Side chains at the interface of a methyltransferase minibinder

The surface covered by this binder was a patch of helices and adjoining loops, mixing aromatic, aliphatic and charged side chains. It belonged to the methylated-DNA-protein-cysteine methyltransferase from Gammaproteobacteria.

The target had this sequence: MSNENASHSAIFFCVRLIPKGKVASYGQIAQLAGLPGRARLVGRVLGMSPTPLPWFRVLRSNGQLAFPEASETARRQSAHLEQEGVAVKKNRVVLKNFGWQPSLDELFLIEAELQSLNTG

The starting design was a minibinder of 75 residues: EMLLELTDQIDIFYFLAEEFLEEYGTEEAREIVERFARRVKGVKSPEEIRAIIRDFFAVVDEYEAEVAAEAEENQ

Predicted starting complex, target first:
């Protein structure tokens, strides 16, 4: 895997850009980060991150939280989301209501960051 | 907020293992997951679980490379 630091940084940047009160899927983050098809890498990076990230805003493409409903991790994710006004029912978020749709300005910021990571 | 607690790391392992098995439904993939799940059992240190997860991904990466090489040979 060449340029692994750039891939991790791109994922961190995209995840931090998710607005408060919105959510994104692992696949969506992978695509925004220039890593189409690498949703499992996003999960790995978020799960093993040595720095604070709003990991709770990232979930599965069908709106389900990544962790079993009875798990402490899912409970913590649900609590963070509800504190931001995101409704969680039966371990699921309705993406029609809470899914992040990046603005043109946000897409421009992401593209500029990806170019910076590839040349820096 | 970080996912540093022991329970977080165990949950992360099983999430990643589940994703791997959903992509590869082979007996070998299942055996890989079972081997690492046995290592996760009984560990009380989140640092140790993170090391196991790192090792899991090294084996997964090797497995995926073998699958990709076989697919190219069949073309």
């Amino acid at each position: 895997m060449s340029n692994e630091n750039a891939s991790h940084s791109a994922i961190f940047f995209c995840v931090r850009l998710i607005p408060k009160g919105k959510v994104a899927s692992y696949g969506q983050i992978a695509q925004l980060a220039g890593l189409p098809g690498r949703a499992r890498l996003v999960g790995r990076v978020l799960g093993m991150s040595p720095t604070p990230l709003p990991w709770f805003r990232v979930l599965r493409s069908n709106g389900q939280l990544a962790f079993p409903e009875a798990s402490e991790t899912a409970r913590r994710q649900s609590a963070h989301l509800e504190q931001e006004g995101v409704a969680v029912k039966k371990n699921r978020v309705v993406l029609k209501n809470f899914g992040w749709q990046p603005s043109l300005d946000e897409l421009f910021l992401i593209e500029a960051e990806l170019q910076s990571l590839n040349t820096g | 907020e970080m996912l540093l607690e022991l329970t977080d790391q165990i949950d992360i392992f099983y999430f990643l293992a589940e994703e791997f098995l959903e992509e590869y439904g082979t007996e070998e993939a299942r055996e890989i997951v079972e081997r690492f799940a046995r290592r996760v059992k009984g560990v009380k240190s989140p640092e140790e679980i993170r090391a196991i997860i790192r090792d899991f991904f090294a084996v997964v990466d090797e497995y995926e490379a073998e699958v990709a090489a076989e697919a190219e040979e069949n073309q």

All structures and effects on binding were estimated by computation and would have to be confirmed at the bench. Each trial put a mutation into the running best and compared the result with it.

The first trial was F57->L, in the binder's third helix. The starting design could not be placed reliably on the target, so F57 had no assignable contacts. The modelled interface stayed about the same, and the mutation was set aside. With the smaller leucine the placement remained uncertain, which left little to interpret.

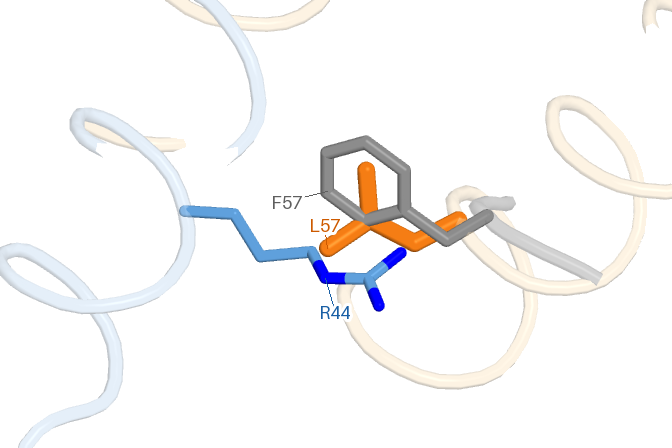
Binder mutation F57->L near target R44, with the old side chain in gray, the new one in orange and the target residue in blue. These views use one predicted model apiece and draw its polar contacts as dashes; the text follows the consensus of the predictions, so the two can differ.

Next came E1->Q, which removed a negative charge from the binder's N-terminal loop, where the glutamate had no defined partner. There was no appreciable change in the modelled interface. Q1 did make a backbone-to-backbone hydrogen bond with target L53, another hydrogen bond from its backbone to W55, and a contact with F56. These brought no predicted advantage, and the start remained the running best.

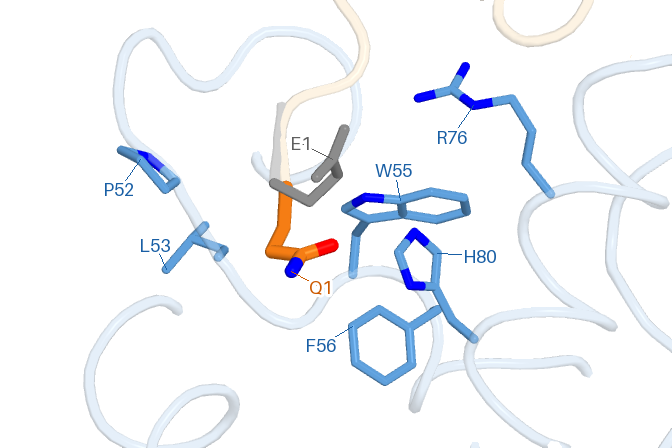
E1->Q among target P52, L53, W55, F56, R76 and H80.

In the binder's first helix, E23->Y put an aromatic ring in place of another glutamate with undetermined contacts. The modelled interface deteriorated, so E23 stayed. This variant had no dependable placement either, leaving no contacts to explain the decline.

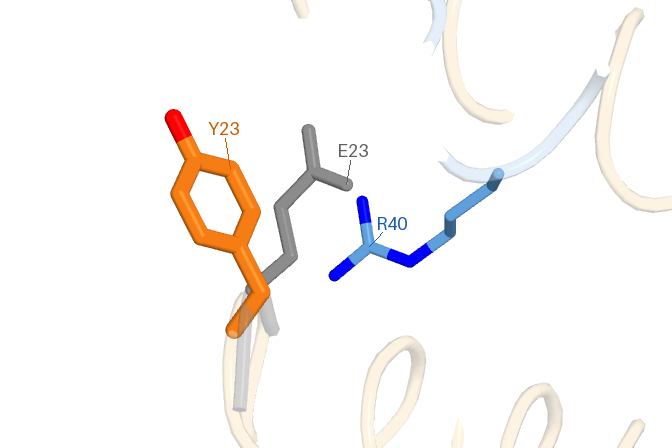
E23->Y beside target R40.

E23->D took the same glutamate, still without a known partner, and shortened it while keeping its charge. The modelled interface held level, and the mutation was not kept. D23 formed a salt bridge with target R40, a natural pairing, but apparently not enough to lift the design.

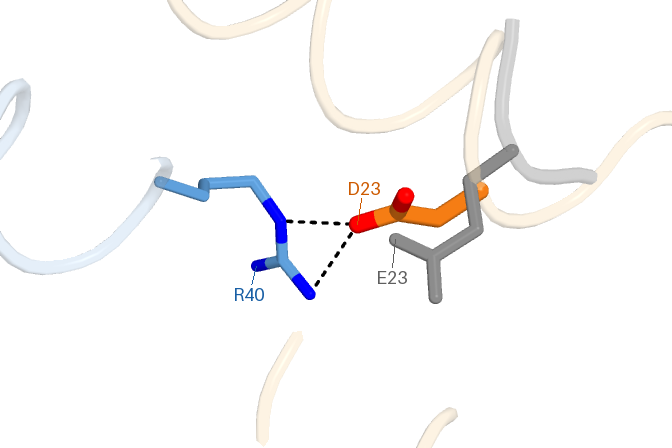
E23->D with target R40.

I12->F also lay in the first helix, where the isoleucine had no contacts that could be trusted. The modelled interface improved greatly, and this became the running best. The binder now had a well-defined position, with F12 nestled against target Y26, L46, G47 and F67. Glycine has no side chain and can leave a hollow among larger hydrophobic neighbours. A broad ring probably filled that space better than the shorter, branched isoleucine.

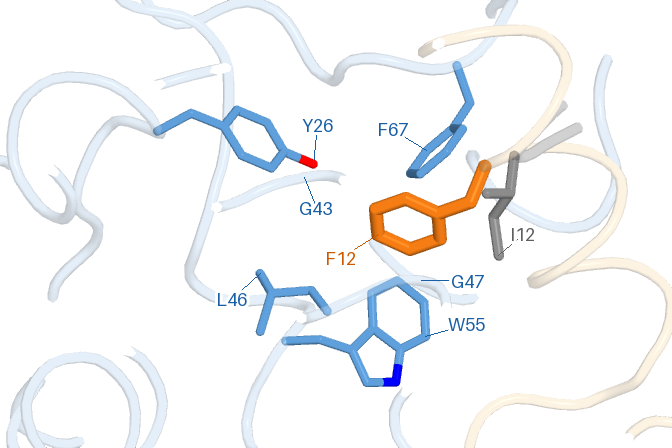
I12->F amid target Y26, G43, L46, G47, W55 and F67.

F12->H then exchanged that ring, in contact with target Y26, L46, G47 and F67, for an imidazole. The modelled interface deteriorated sharply, and F12 was retained. With histidine, the binder no longer had a reliable position. A flat ring alone was evidently insufficient, and the site seemed to need the size and nonpolar character of phenylalanine.

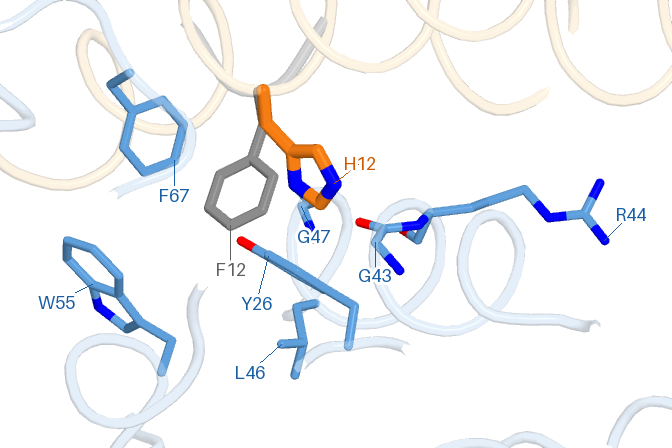
F12->H, laid onto the earlier design's pose, with target residues including Y26, L46, G47 and F67.

Back in the third helix, F57->I replaced a ring that now rested against target R40 and R44. The result was a large deterioration of the modelled interface, so F57 stayed. The variant could not be placed with confidence. Isoleucine may have lacked the reach and flat face to cover the long arginine side chains. Leucine had been neutral here, but in a design with no settled position to lose.

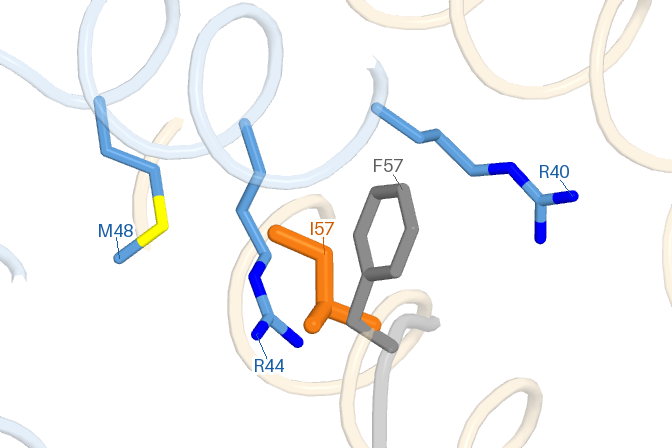
F57->I, superimposed on the earlier design's pose, near target R40, R44 and M48.

A turn further along that helix, D61->W replaced an aspartate that formed a salt bridge with target R44. The modelled interface deteriorated markedly, and the mutation was dropped. Despite its size, W61 found no consistent contact with the target. Tryptophan can stack against arginine, but here it probably removed a useful charge pair and supplied nothing in return.

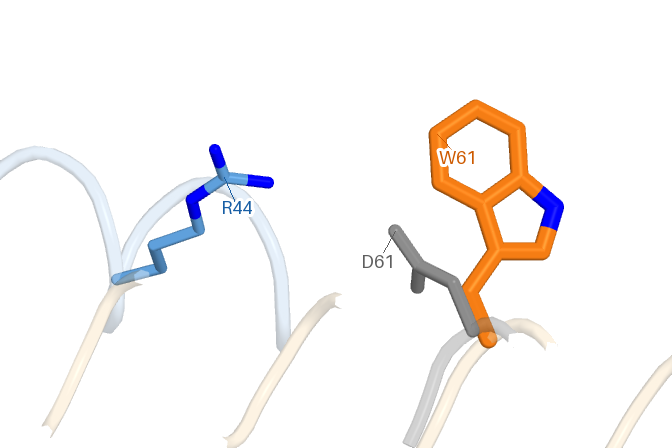
D61->W next to target R44.

E1->D shortened the binder's first residue, which in the running best paired with target R16 and touched P52 and L53. The modelled interface deteriorated steeply, leaving E1 in place. No trustworthy arrangement of the complex emerged. Shorter reach might have contributed, but glutamine had been tolerated in the starting design, and the contacts did not establish why the effect was so large.

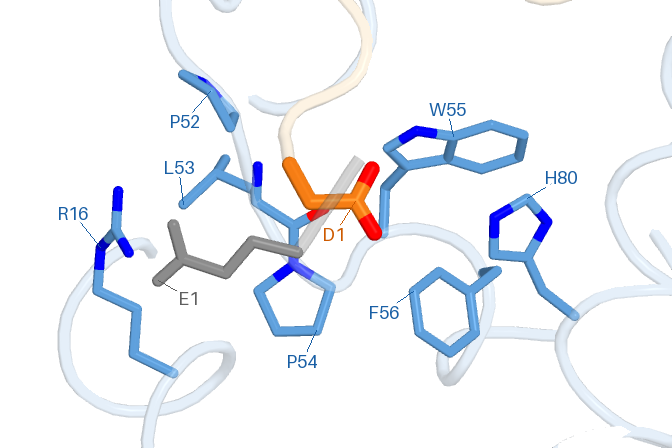
E1->D, overlaid on the earlier design's pose, with target residues including R16, P52, L53 and H80.

In the same binder loop, L3->F enlarged a leucine lying against target T51 and P52. A severe deterioration of the modelled interface followed, and L3 was kept. The variant's position on the target became uncertain. One possible reading was that a rigid, bulky ring could not be accommodated where the two loops met.

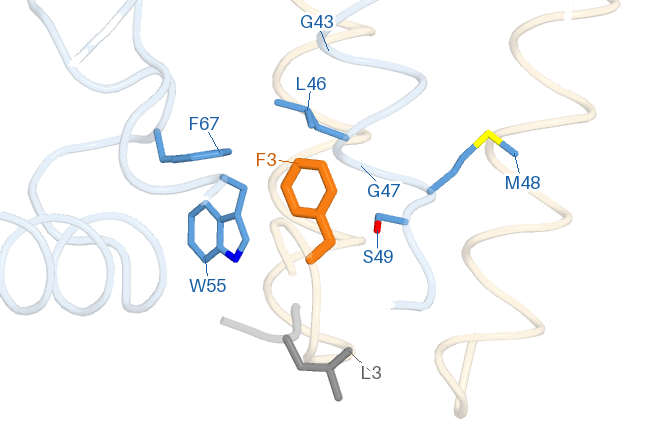
L3->F, laid onto the earlier design's pose, with target residues including G47, M48, S49 and W55.

I53->M changed a residue of the third helix that touched target M48. The modelled interface improved, and the mutation joined F12 in the running best. M53 reached both G47 and M48 of the target, while binder F57 gained a contact with M48 and lost the one with R40. The longer, flexible methionine probably followed the surface of the target helix more closely.

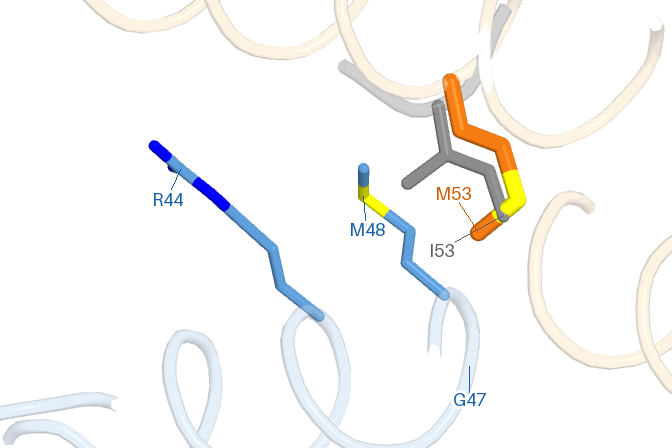
I53->M facing target R44, G47 and M48.

M53->R put a long, charged side chain where methionine had met target G47 and M48. The modelled interface deteriorated, so M53 was carried on. R53 still touched M48 and donated a hydrogen bond to the backbone of G47, and binder L4 picked up target S49. However, binder Q9 lost its own hydrogen bond to G47, and binder R50 lost contact with M48. The arginine seemed to gain its bond at its neighbours' expense.

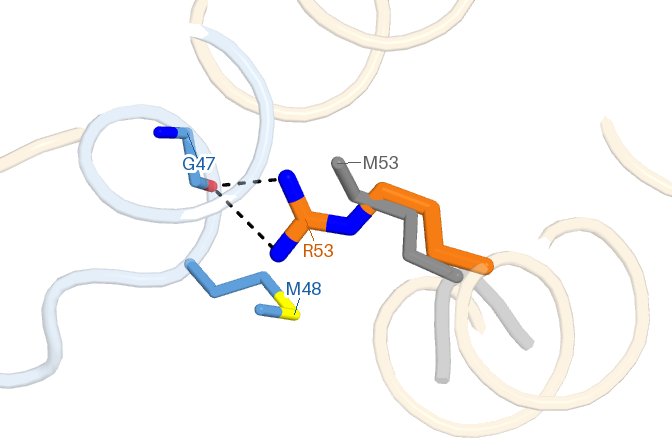
M53->R alongside target G47 and M48.

L4->Q introduced an amide into the N-terminal loop, where leucine had been tucked against target G47 and W55. The modelled interface deteriorated greatly, and the running best was unchanged. Q4 made no lasting contact, and binder E1 lost its interactions with target R16, P52 and L53. This suggested that the hydrophobic leucine helped hold the end of the chain against the target.

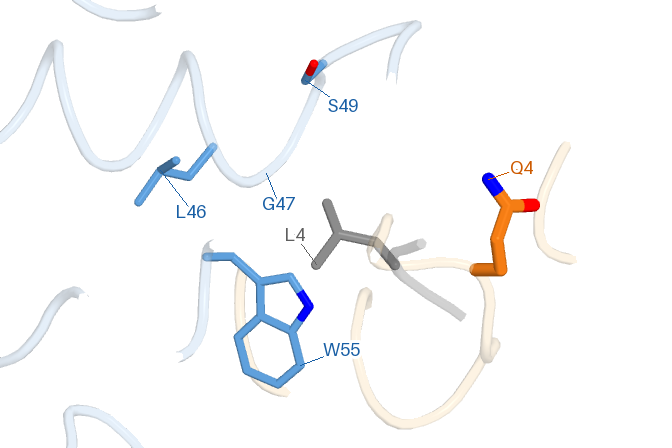
L4->Q near target L46, G47, S49 and W55.

D11->E lengthened an acid in the first helix that touched target F67 and T73 and was hydrogen bonded to T73. The modelled interface came out much the same, and D11 stayed. E11 still lay against both residues but lacked the hydrogen bond, so that bond either contributed little or was offset by the longer side chain's packing.

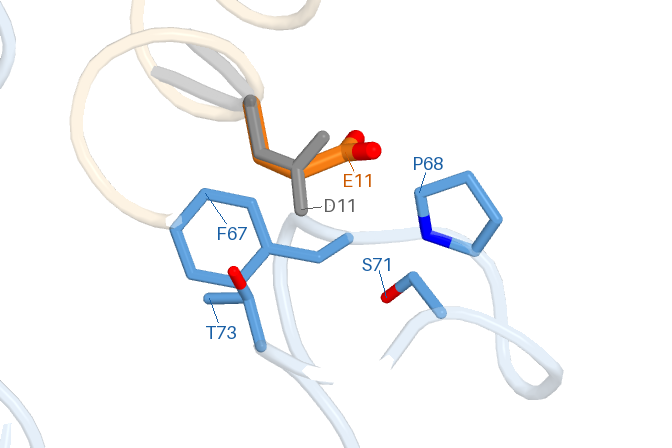
D11->E with target F67, P68, S71 and T73.

E23->W revisited a binder glutamate that by now formed a salt bridge with target R40. The modelled interface neither improved nor deteriorated appreciably, and the mutation was left behind. W23 only grazed R40, suggesting that the salt bridge was dispensable in this design. Tyrosine's poorer showing, in the starting design, therefore did not amount to a general rule against rings here.

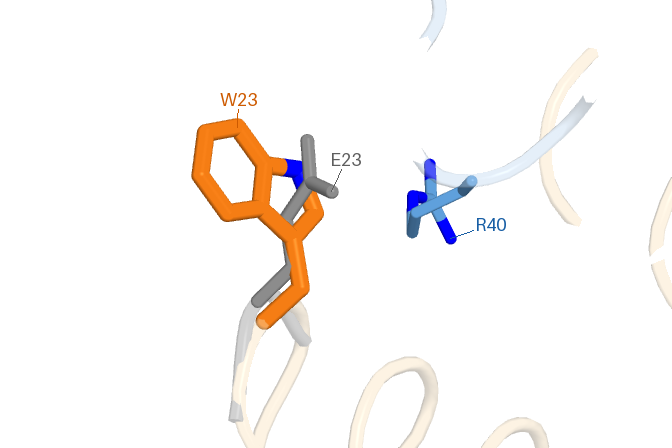
E23->W close to target R40.

E5->T replaced a glutamate in the binder's loop that lay along target R76 and formed a salt bridge with it. The modelled interface improved, and the mutation was kept. T5 made only glancing contact with R76. Binder E1 also lost its salt bridge to target R16, and binder M2 lost its packing and backbone hydrogen bond with target W55. These losses did not explain the gain, although a smaller residue may have let the loop settle differently.

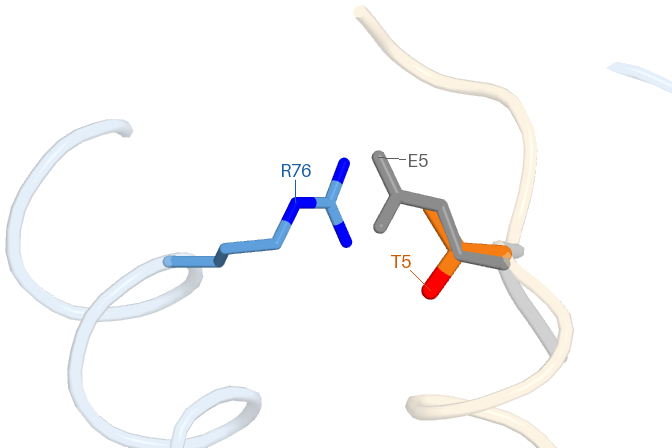
E5->T beside target R76.

The best design overall carried E5->T+I12->F+I53->M. Its modelled interface was greatly improved over the start and was predicted with confidence.

Its sequence was: EMLLTLTDQIDFFYFLAEEFLEEYGTEEAREIVERFARRVKGVKSPEEIRAIMRDFFAVVDEYEAEVAAEAEENQ

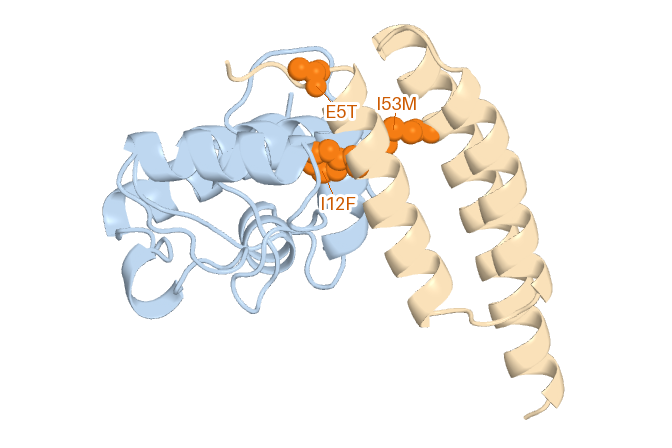
The whole final complex, with the target in pale blue, the binder in pale orange and the side chains changed by E5->T+I12->F+I53->M as orange spheres.

For this target, the predictions favored a hydrophobic centre above all. They called for phenylalanine at binder position 12 against target Y26, L46, G47 and F67, flexible methionine at 53 over G47 and M48, and phenylalanine at 57 against R44 and M48. In the binder's loop they preferred leucines at 3 and 4, and threonine over glutamate at 5. Binder F15 and L16 extended the packing but were never varied.

Around that centre, binder acids met target arginines: D8 with R76, E19 with R60, E23 and E64 with R40, and D61 with R44. Of those tested, D61 appeared important and E23 replaceable, so a modelled salt bridge alone said little about a residue's worth. The predictions argued against polar or charged replacements at 4, 12 and 53, bulky rings at 3 and 61, isoleucine at 57 and aspartate at 1. They favored nonpolar side chains of the right shape along the target helix bearing G47 and M48, with an acid kept within reach of target R44.